# Designing a nanobody against a phage protein

Target, a phage protein: MTEKLGVLLVDVPEPKRFYYMYVMDIEIGGKTVYTTDESDDREDVIDDAYKCIQEEAKKYPQFRWVALEELE

Starting nanobody, numbered sequentially along the chain: DVQLVESGGGLVQPGGSLRLSCAASGRIPGSIARGWFRQAPGKEREFVVAIIGGIIFYDAVSLEGRFTISRDNAKNTVYLQINSLRPEDTAVYYCASMLSRVLDGYRDPSEYDYWGQGTLVTVSS

Modelled complex:
């Protein structure tokens, strides 16, 4: 019943410059382009990161899926 | 409201350099694009460069060698380094931010939601 949305995080080796590195999607010319961005601010991740359910995230094992409600 | 504040403009001789800054007063929710535009006297505002996430989009290939954009996310600030300045670079330089995730209009000033007040760059002839 419940479909939890979450984000895709990149686990960056220490030392890291920012607390979060996350996957984001943008659309240019009718194509979706995936890129990453970095932030210390959880709200940037909530607002800007690509959102998907956990099942979809299994297609991308290089990223760590975290539910929005569990984002620290 | 979030404000964008440009700084770093001034009077320079041809061949000189300037570093422009665009500081945001706070978070801009949903904003992923920060762009630079310029407006010369008597002309329309024109696109210079934008940074969208980690991707940089220049107005023309020829400008790529003289204009370098960078971002400091910790300070909510974007920089524009302008080298080899020429009199035709004289303009008010504006920073702008776009909320849309559909970015086909990143070259179009009418697609940008937040604007700074501008910083004047004057290159003596």
């Amino acid at each position: 019943m419940t479909e939890k949305l979450g984000v895709l995080l990149v686990d960056v080796p220490e030392p890291k410059r920012f607390y979060y590195m996350y996957v984001m999607d943008i659309e240019i010319g009718g194509k979706t382009v995936y890129t990453t961005d970095e932030s210390d601010d959880r709200e940037d991740v909530i607002d800007d990161a690509y959102k998907c359910i956990q099942e979809e995230a299994k297609k991308y094992p290089q990223f760590r899926w975290v539910a929005l409600e569990e984002l620290e | 409201d979030v404000q964008l504040v440009e700084s770093g403009g001034g009077l320079v001789q041809p061949g000189g350099s300037l570093r422009l800054s665009c500081a945001a007063s706070g978070r801009i929710p949903g904003s992923i694009a920060r762009g630079w535009f310029r407006q010369a006297p008597g002309k329309e505002r024109e696109f210079v460069v934008a940074i969208i996430g980690g991707i940089i989009f220049y107005d023309a290939v020829s400008l790529e060698g003289r204009f370098t954009i960078s971002r400091d996310n910790a300070k909510n600030t974007v920089y524009l380094q302008i080298n080899s300045l020429r009199p035709e670079d004289t303009a008010v330089y504006y920073c702008a931010s776009m909320l849309s995730r559909v970015l086909d209009g990143y070259r179009d000033p009418s697609e940008y939601d937040y604007w700074g007040q501008g910083t004047l760059v004057t290159v003596s002839s």

All structures and changes in binding described here were predicted by computer rather than measured.

## 1. I32S

I32S was predicted to be neutral for binding. In CDR1, I32 had packed against target M24, I26 and D48, whereas serine kept no steady contact. Gains elsewhere, including binder L103 against target I28, may have offset the loss. The starting design remained the current lead.

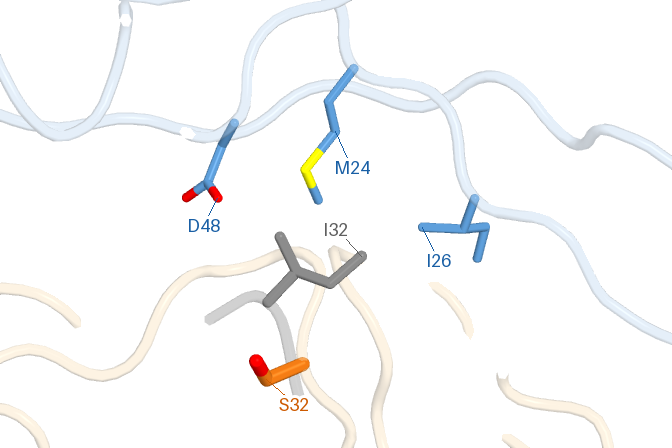
I32S beside target M24, I26 and D48, with the old side chain gray, the new one orange and target residues blue. In every panel, a dashed line is a polar contact in that particular model; only those that persist from model to model count as bonds in the text.

## 2. P29E + D104Y

The P29E + D104Y candidate was a weaker predicted binder than the current lead and was dropped. P29 in CDR1 had grazed target D47, while D104 in CDR3 had packed on target I28 and hydrogen-bonded to the target's G29 backbone. The candidate could not be placed reliably. Charge repulsion from glutamate or crowding by tyrosine could have been responsible.

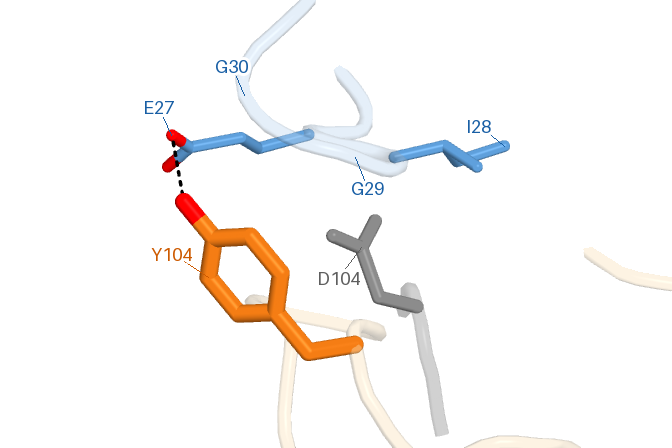
D104Y with target E27, I28, G29 and G30.

## 3. V102T

For V102T, the prediction was essentially no difference, and the current lead stood. The CDR3 valine had packed against target E27, which the similarly shaped but more polar threonine only brushed. Close packing here apparently contributed little.

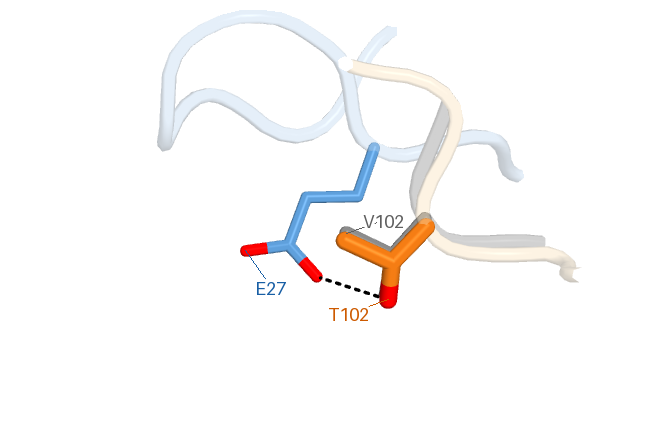
V102T next to target E27.

## 4. I52L

I52L left the nanobody's modelled binding about the same and was not adopted. I52 in CDR2 had rested on target I26. Leucine touched target I26 and I28 only lightly, and binder I55 lost its packing on target T35. An aliphatic side chain of equal size seemed an adequate substitute despite the looser fit.

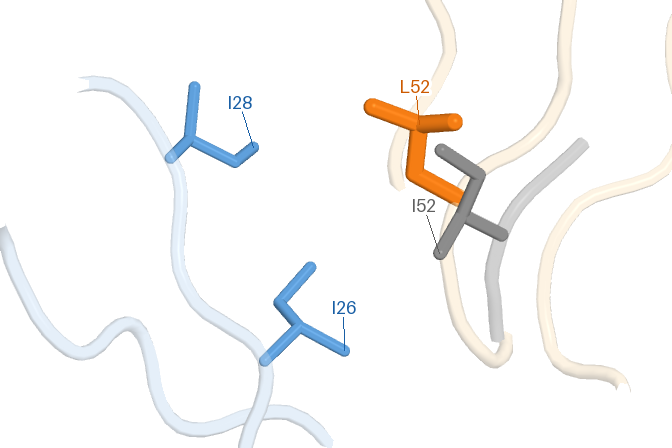
I52L with target I26 and I28.

## 5. R27D

R27D was computed to be unfavorable for binding and was discarded. R27 in CDR1 had formed salt bridges with target D44 and D47 and a hydrogen bond to the target's E43 backbone. With aspartate, no dependable binding arrangement emerged. Reversing the charge opposite this acidic helix probably turned attraction into repulsion.

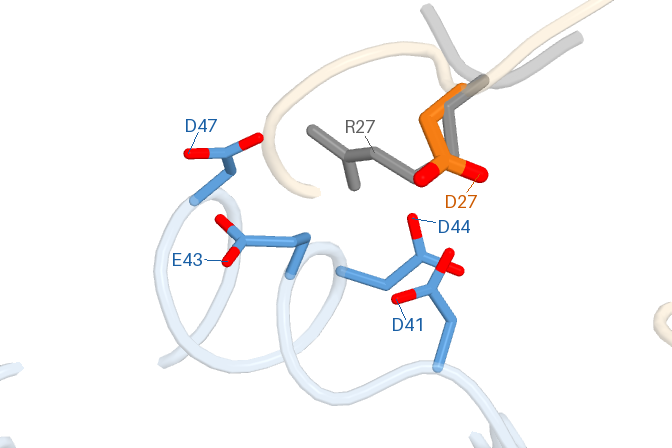
R27D laid onto the earlier design's pose, with target D41, E43, D44 and D47.

## 6. P29A

The P29A candidate was expected to bind about as well as the current lead, which was retained. Like proline, alanine stayed at the margin of the interface, grazing target D47 and now D48. Binder Y58 replaced F57 against target I28. The proline ring therefore seemed dispensable.

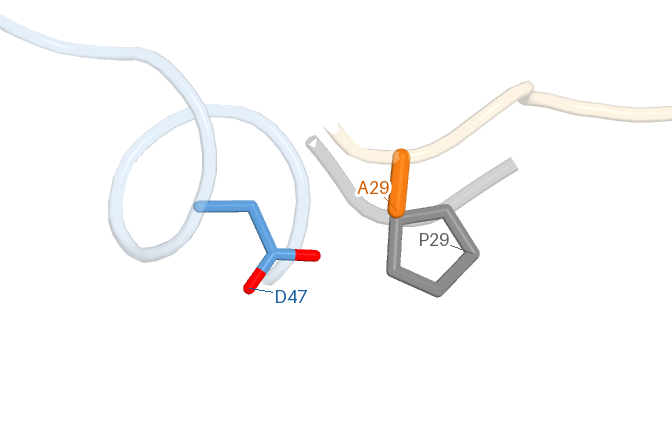
P29A near target D47.

## 7. S31K

For S31K, the prediction was better binding. S31 in CDR1 had scarcely reached target D48. Lysine packed against target M24, D25 and D48, formed a salt bridge with D25, and made hydrogen bonds to the D25 backbone and from its own backbone to D48. Its length and positive charge probably suited this acidic surface, although binder I32 lost its packing on target M24 and I26. The candidate became the current lead.

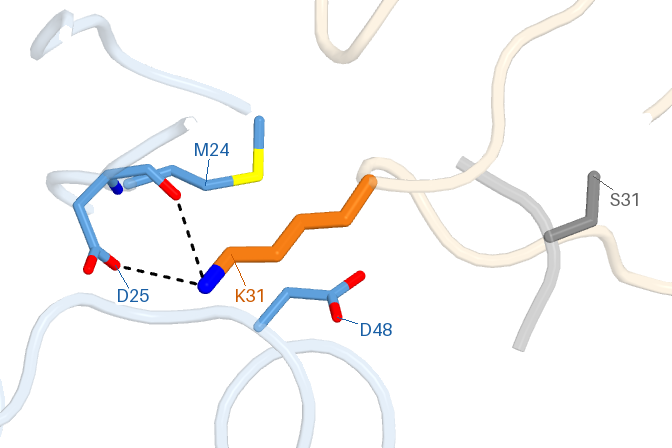
S31K with target M24, D25 and D48, the old binder laid onto the new pose.

## 8. L103S + Y106R

L103S + Y106R, both in CDR3, left predicted binding about the same, and neither was kept. L103 had packed on target I28, whereas serine hydrogen-bonded to the target's E27 backbone. Y106 had skimmed target I28, and arginine found no steady partner. Binder K31 also switched its salt bridge from target D25 to D44. New polar contacts may have balanced the lost packing.

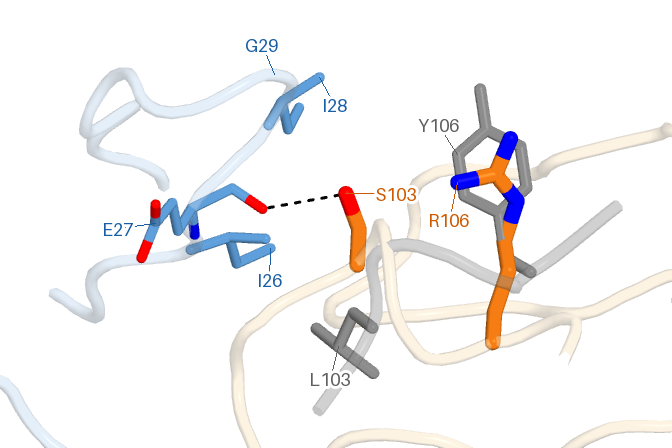
L103S + Y106R with target I26, E27, I28 and G29.

## 9. G53W + L103F

G53W + L103F was predicted to be strongly unfavorable for binding and was rejected. G53 in CDR2 had lain close to target M24, I26 and T35 through D37, while L103 had packed on target I28. The candidate's position on the target became uncertain. Tryptophan plausibly overfilled the space around glycine, but this pair could not separate the effects of its mutations.

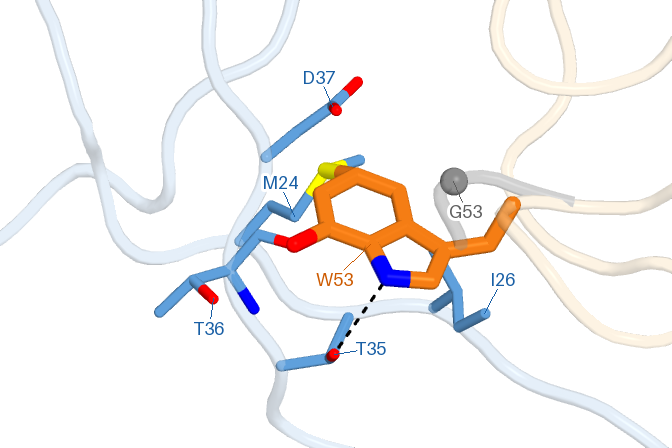
G53W with target M24, I26, T35, T36 and D37.

## 10. I52K

The I52K candidate was a weaker modelled binder than the current lead and was set aside. Lysine still packed on target I26, but binder R101 lost its salt bridge with target D48, and binder K31 its hydrogen bond to the target's D25 backbone. Since leucine had been tolerated, the likely cost was placing a charge against a hydrophobic patch.

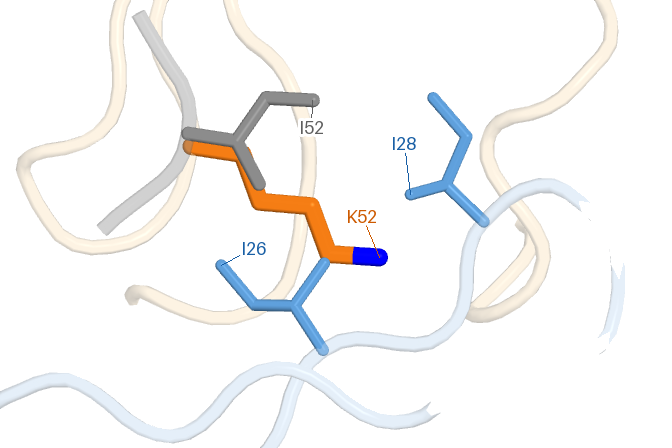
I52K beside target I26 and I28.

## 11. R27K + G30Y

For R27K + G30Y in CDR1, the prediction was worse binding, so the current lead stood. R27 had formed salt bridges with target D44 and D47, and the binder's G30 backbone had hydrogen-bonded to target D48. No trustworthy pose was obtained. Lysine preserved the charge but lacked arginine's broad hydrogen-bonding group, and tyrosine added bulk, so either could have contributed.

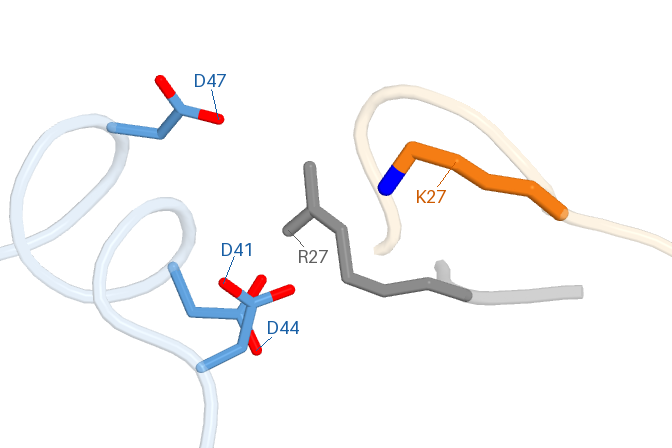
R27K laid onto the earlier design's pose, with target D41, D44 and D47.

## 12. G53F

G53F made the nanobody's predicted binding far worse and was discarded. Glycine had sat just off the target strands bearing M24, I26 and T35 through D37, and phenylalanine left the complex without a well-defined arrangement. A single aromatic residue here was thus sufficient for a large loss, probably because it had no room.

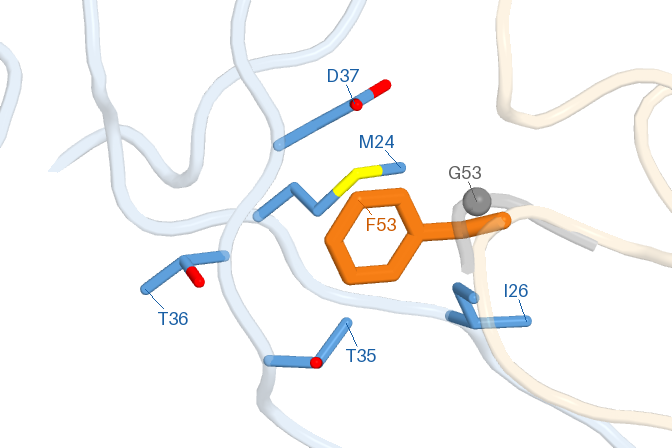
G53F with target M24, I26, T35, T36 and D37.

## 13. P29N + G54Q

P29N + G54Q was computed to be favorable for binding. Asparagine in CDR1 remained peripheral, brushing target D47 and D48. G54 in CDR2 had made no steady contact, but the Q54 backbone hydrogen-bonded to target T35 and the target's T36 backbone. Binder L103 also regained backbone pairing with target E27. A better-seated CDR2 might explain the gain, though neither mutation was tested alone. Both entered the current lead.

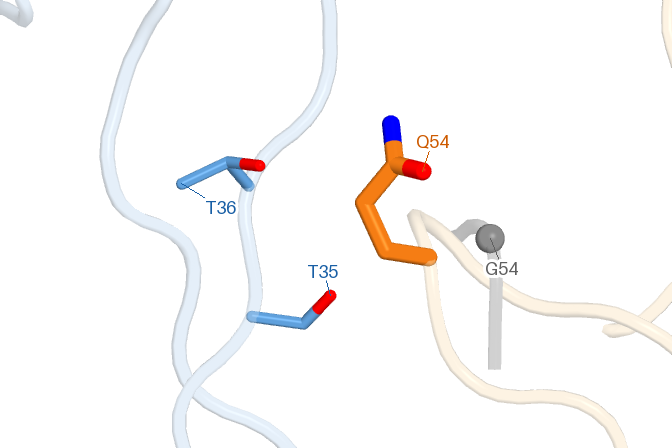
G54Q with target T35 and T36.

## 14. G30I

The G30I candidate was predicted to be about as effective a binder as the current lead and was not carried forward. Glycine's backbone hydrogen bond to target D48 gave way to isoleucine packing on target D37. The exchange appeared roughly even, suggesting that this CDR1 position did not require glycine.

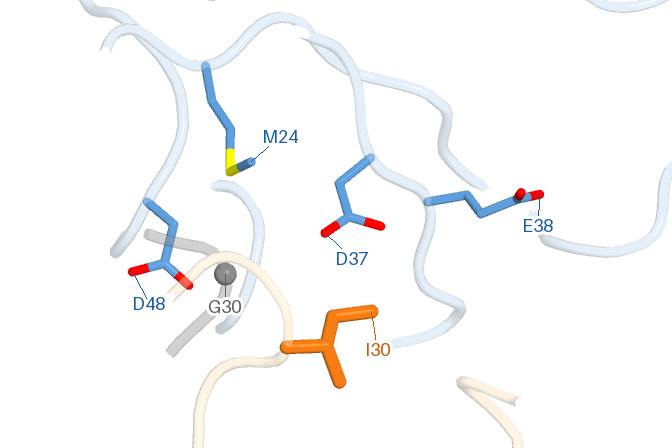
G30I with target M24, D37, E38 and D48.

## 15. G53T

For G53T, the computed result was worse binding, and the mutation was dropped. Threonine packed on target M24 and T35, which glycine had only grazed. However, binder Q54 lost its backbone hydrogen bonds to target T35 and T36, and binder I55 its packing on T35. Even a modest side chain seemed to displace CDR2, consistent with the larger penalties seen with aromatics.

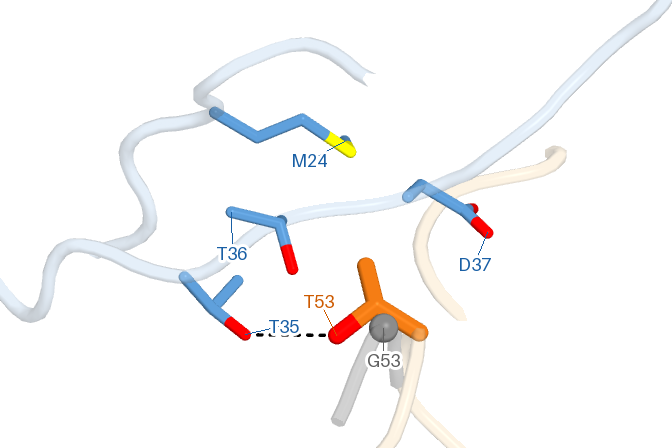
G53T with target M24, T35, T36 and D37.

## 16. I32P

I32P made the nanobody's predicted binding far better. Neither isoleucine in the current lead nor proline touched the target steadily, so direct contacts did not explain the gain. Nearby, the binder's G30 backbone gained a hydrogen bond to target D47, and binder K31 packed on target D37 and S39. Proline may have held CDR1 in a favorable shape, a restraint that serine could not have supplied. This candidate became the current lead.

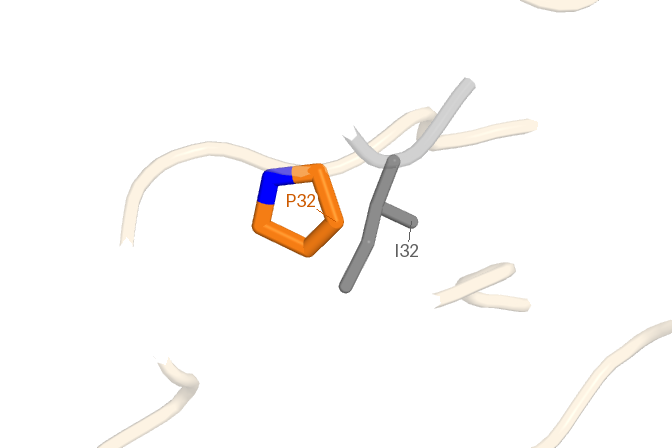
I32P, with no target residue close enough to be drawn.

## 17. F57L

F57L was predicted to be neutral for binding and was not retained. F57 in CDR2 had packed on target I28, which the smaller leucine only skimmed. Binder I55 gained packing on target I26, perhaps compensating for the missing ring.

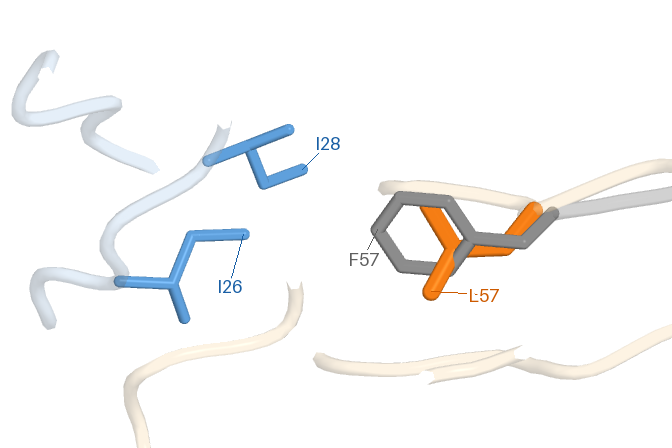
F57L with target I26 and I28.

## 18. I52F + F57L

The I52F + F57L candidate was a weaker predicted binder than the current lead and was rejected. F52 kept isoleucine's packing on target M24 and I26 and added T35, while L57 again only brushed target I28. In CDR1, G30 lost its hydrogen bond to target D47, and K31 its packing on target S39. Because F57L alone had been neutral, the bulkier F52 was the likelier cause, possibly by shifting the binder.

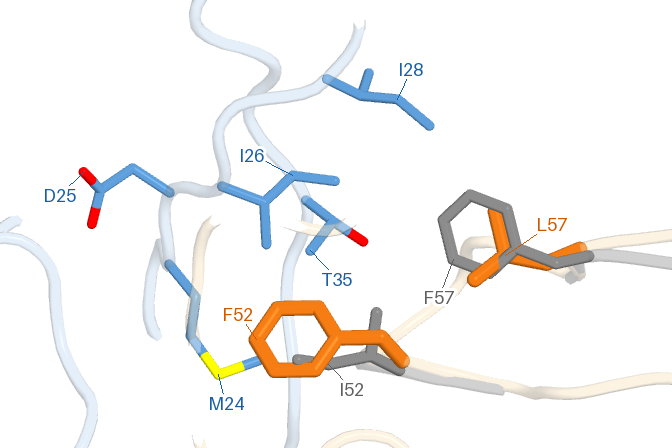
I52F + F57L with target M24, D25, I26, I28 and T35.

## The final design

The best design overall came from candidate 16 and carried P29N + S31K + I32P + G54Q. Its interface was modelled with confidence, and its predicted binding was far better than that of the starting nanobody.

Final sequence: DVQLVESGGGLVQPGGSLRLSCAASGRINGKPARGWFRQAPGKEREFVVAIIGQIIFYDAVSLEGRFTISRDNAKNTVYLQINSLRPEDTAVYYCASMLSRVLDGYRDPSEYDYWGQGTLVTVSS

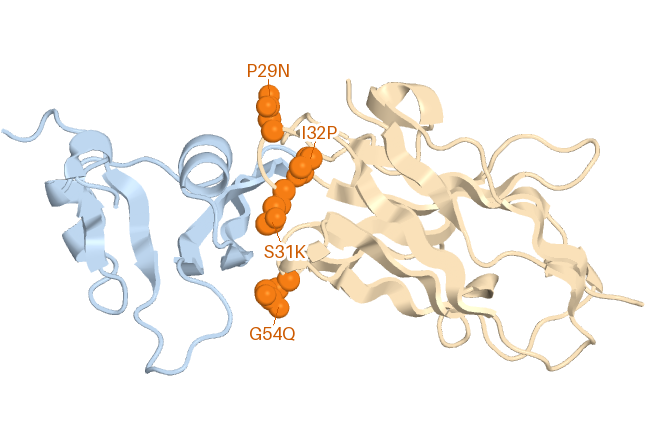
The whole final complex, with the target pale blue, the binder pale orange and side chains that differ from the start as orange spheres.

## What the target wants from a binder

The predictions favored long, positively charged side chains facing the target's acidic surface. Binder R27 paired with target D41, D44 and D47, K31 with target D44, R101 with target D48, and framework R71 with target D37. Proline was favored at binder position 32, probably for loop shape.

The target's strands were best met with hydrophobic packing and backbone hydrogen bonds. Binder I52, I55, F57 and L103 covered target M24, I26, I28 and T35, with leucine tolerated at 52 or 57. The backbones of binder R101 and L103 paired with target E27, and that of Q54 bonded to target T35. Binder D104 contacted target I28 and G29, while framework N73 and A74 rested on target F18.

The predictions argued against an acidic residue at binder position 27, a positive charge or probably an aromatic ring at 52, and every tested replacement of G53. Added contacts did not help when they came at the expense of neighboring hydrogen bonds.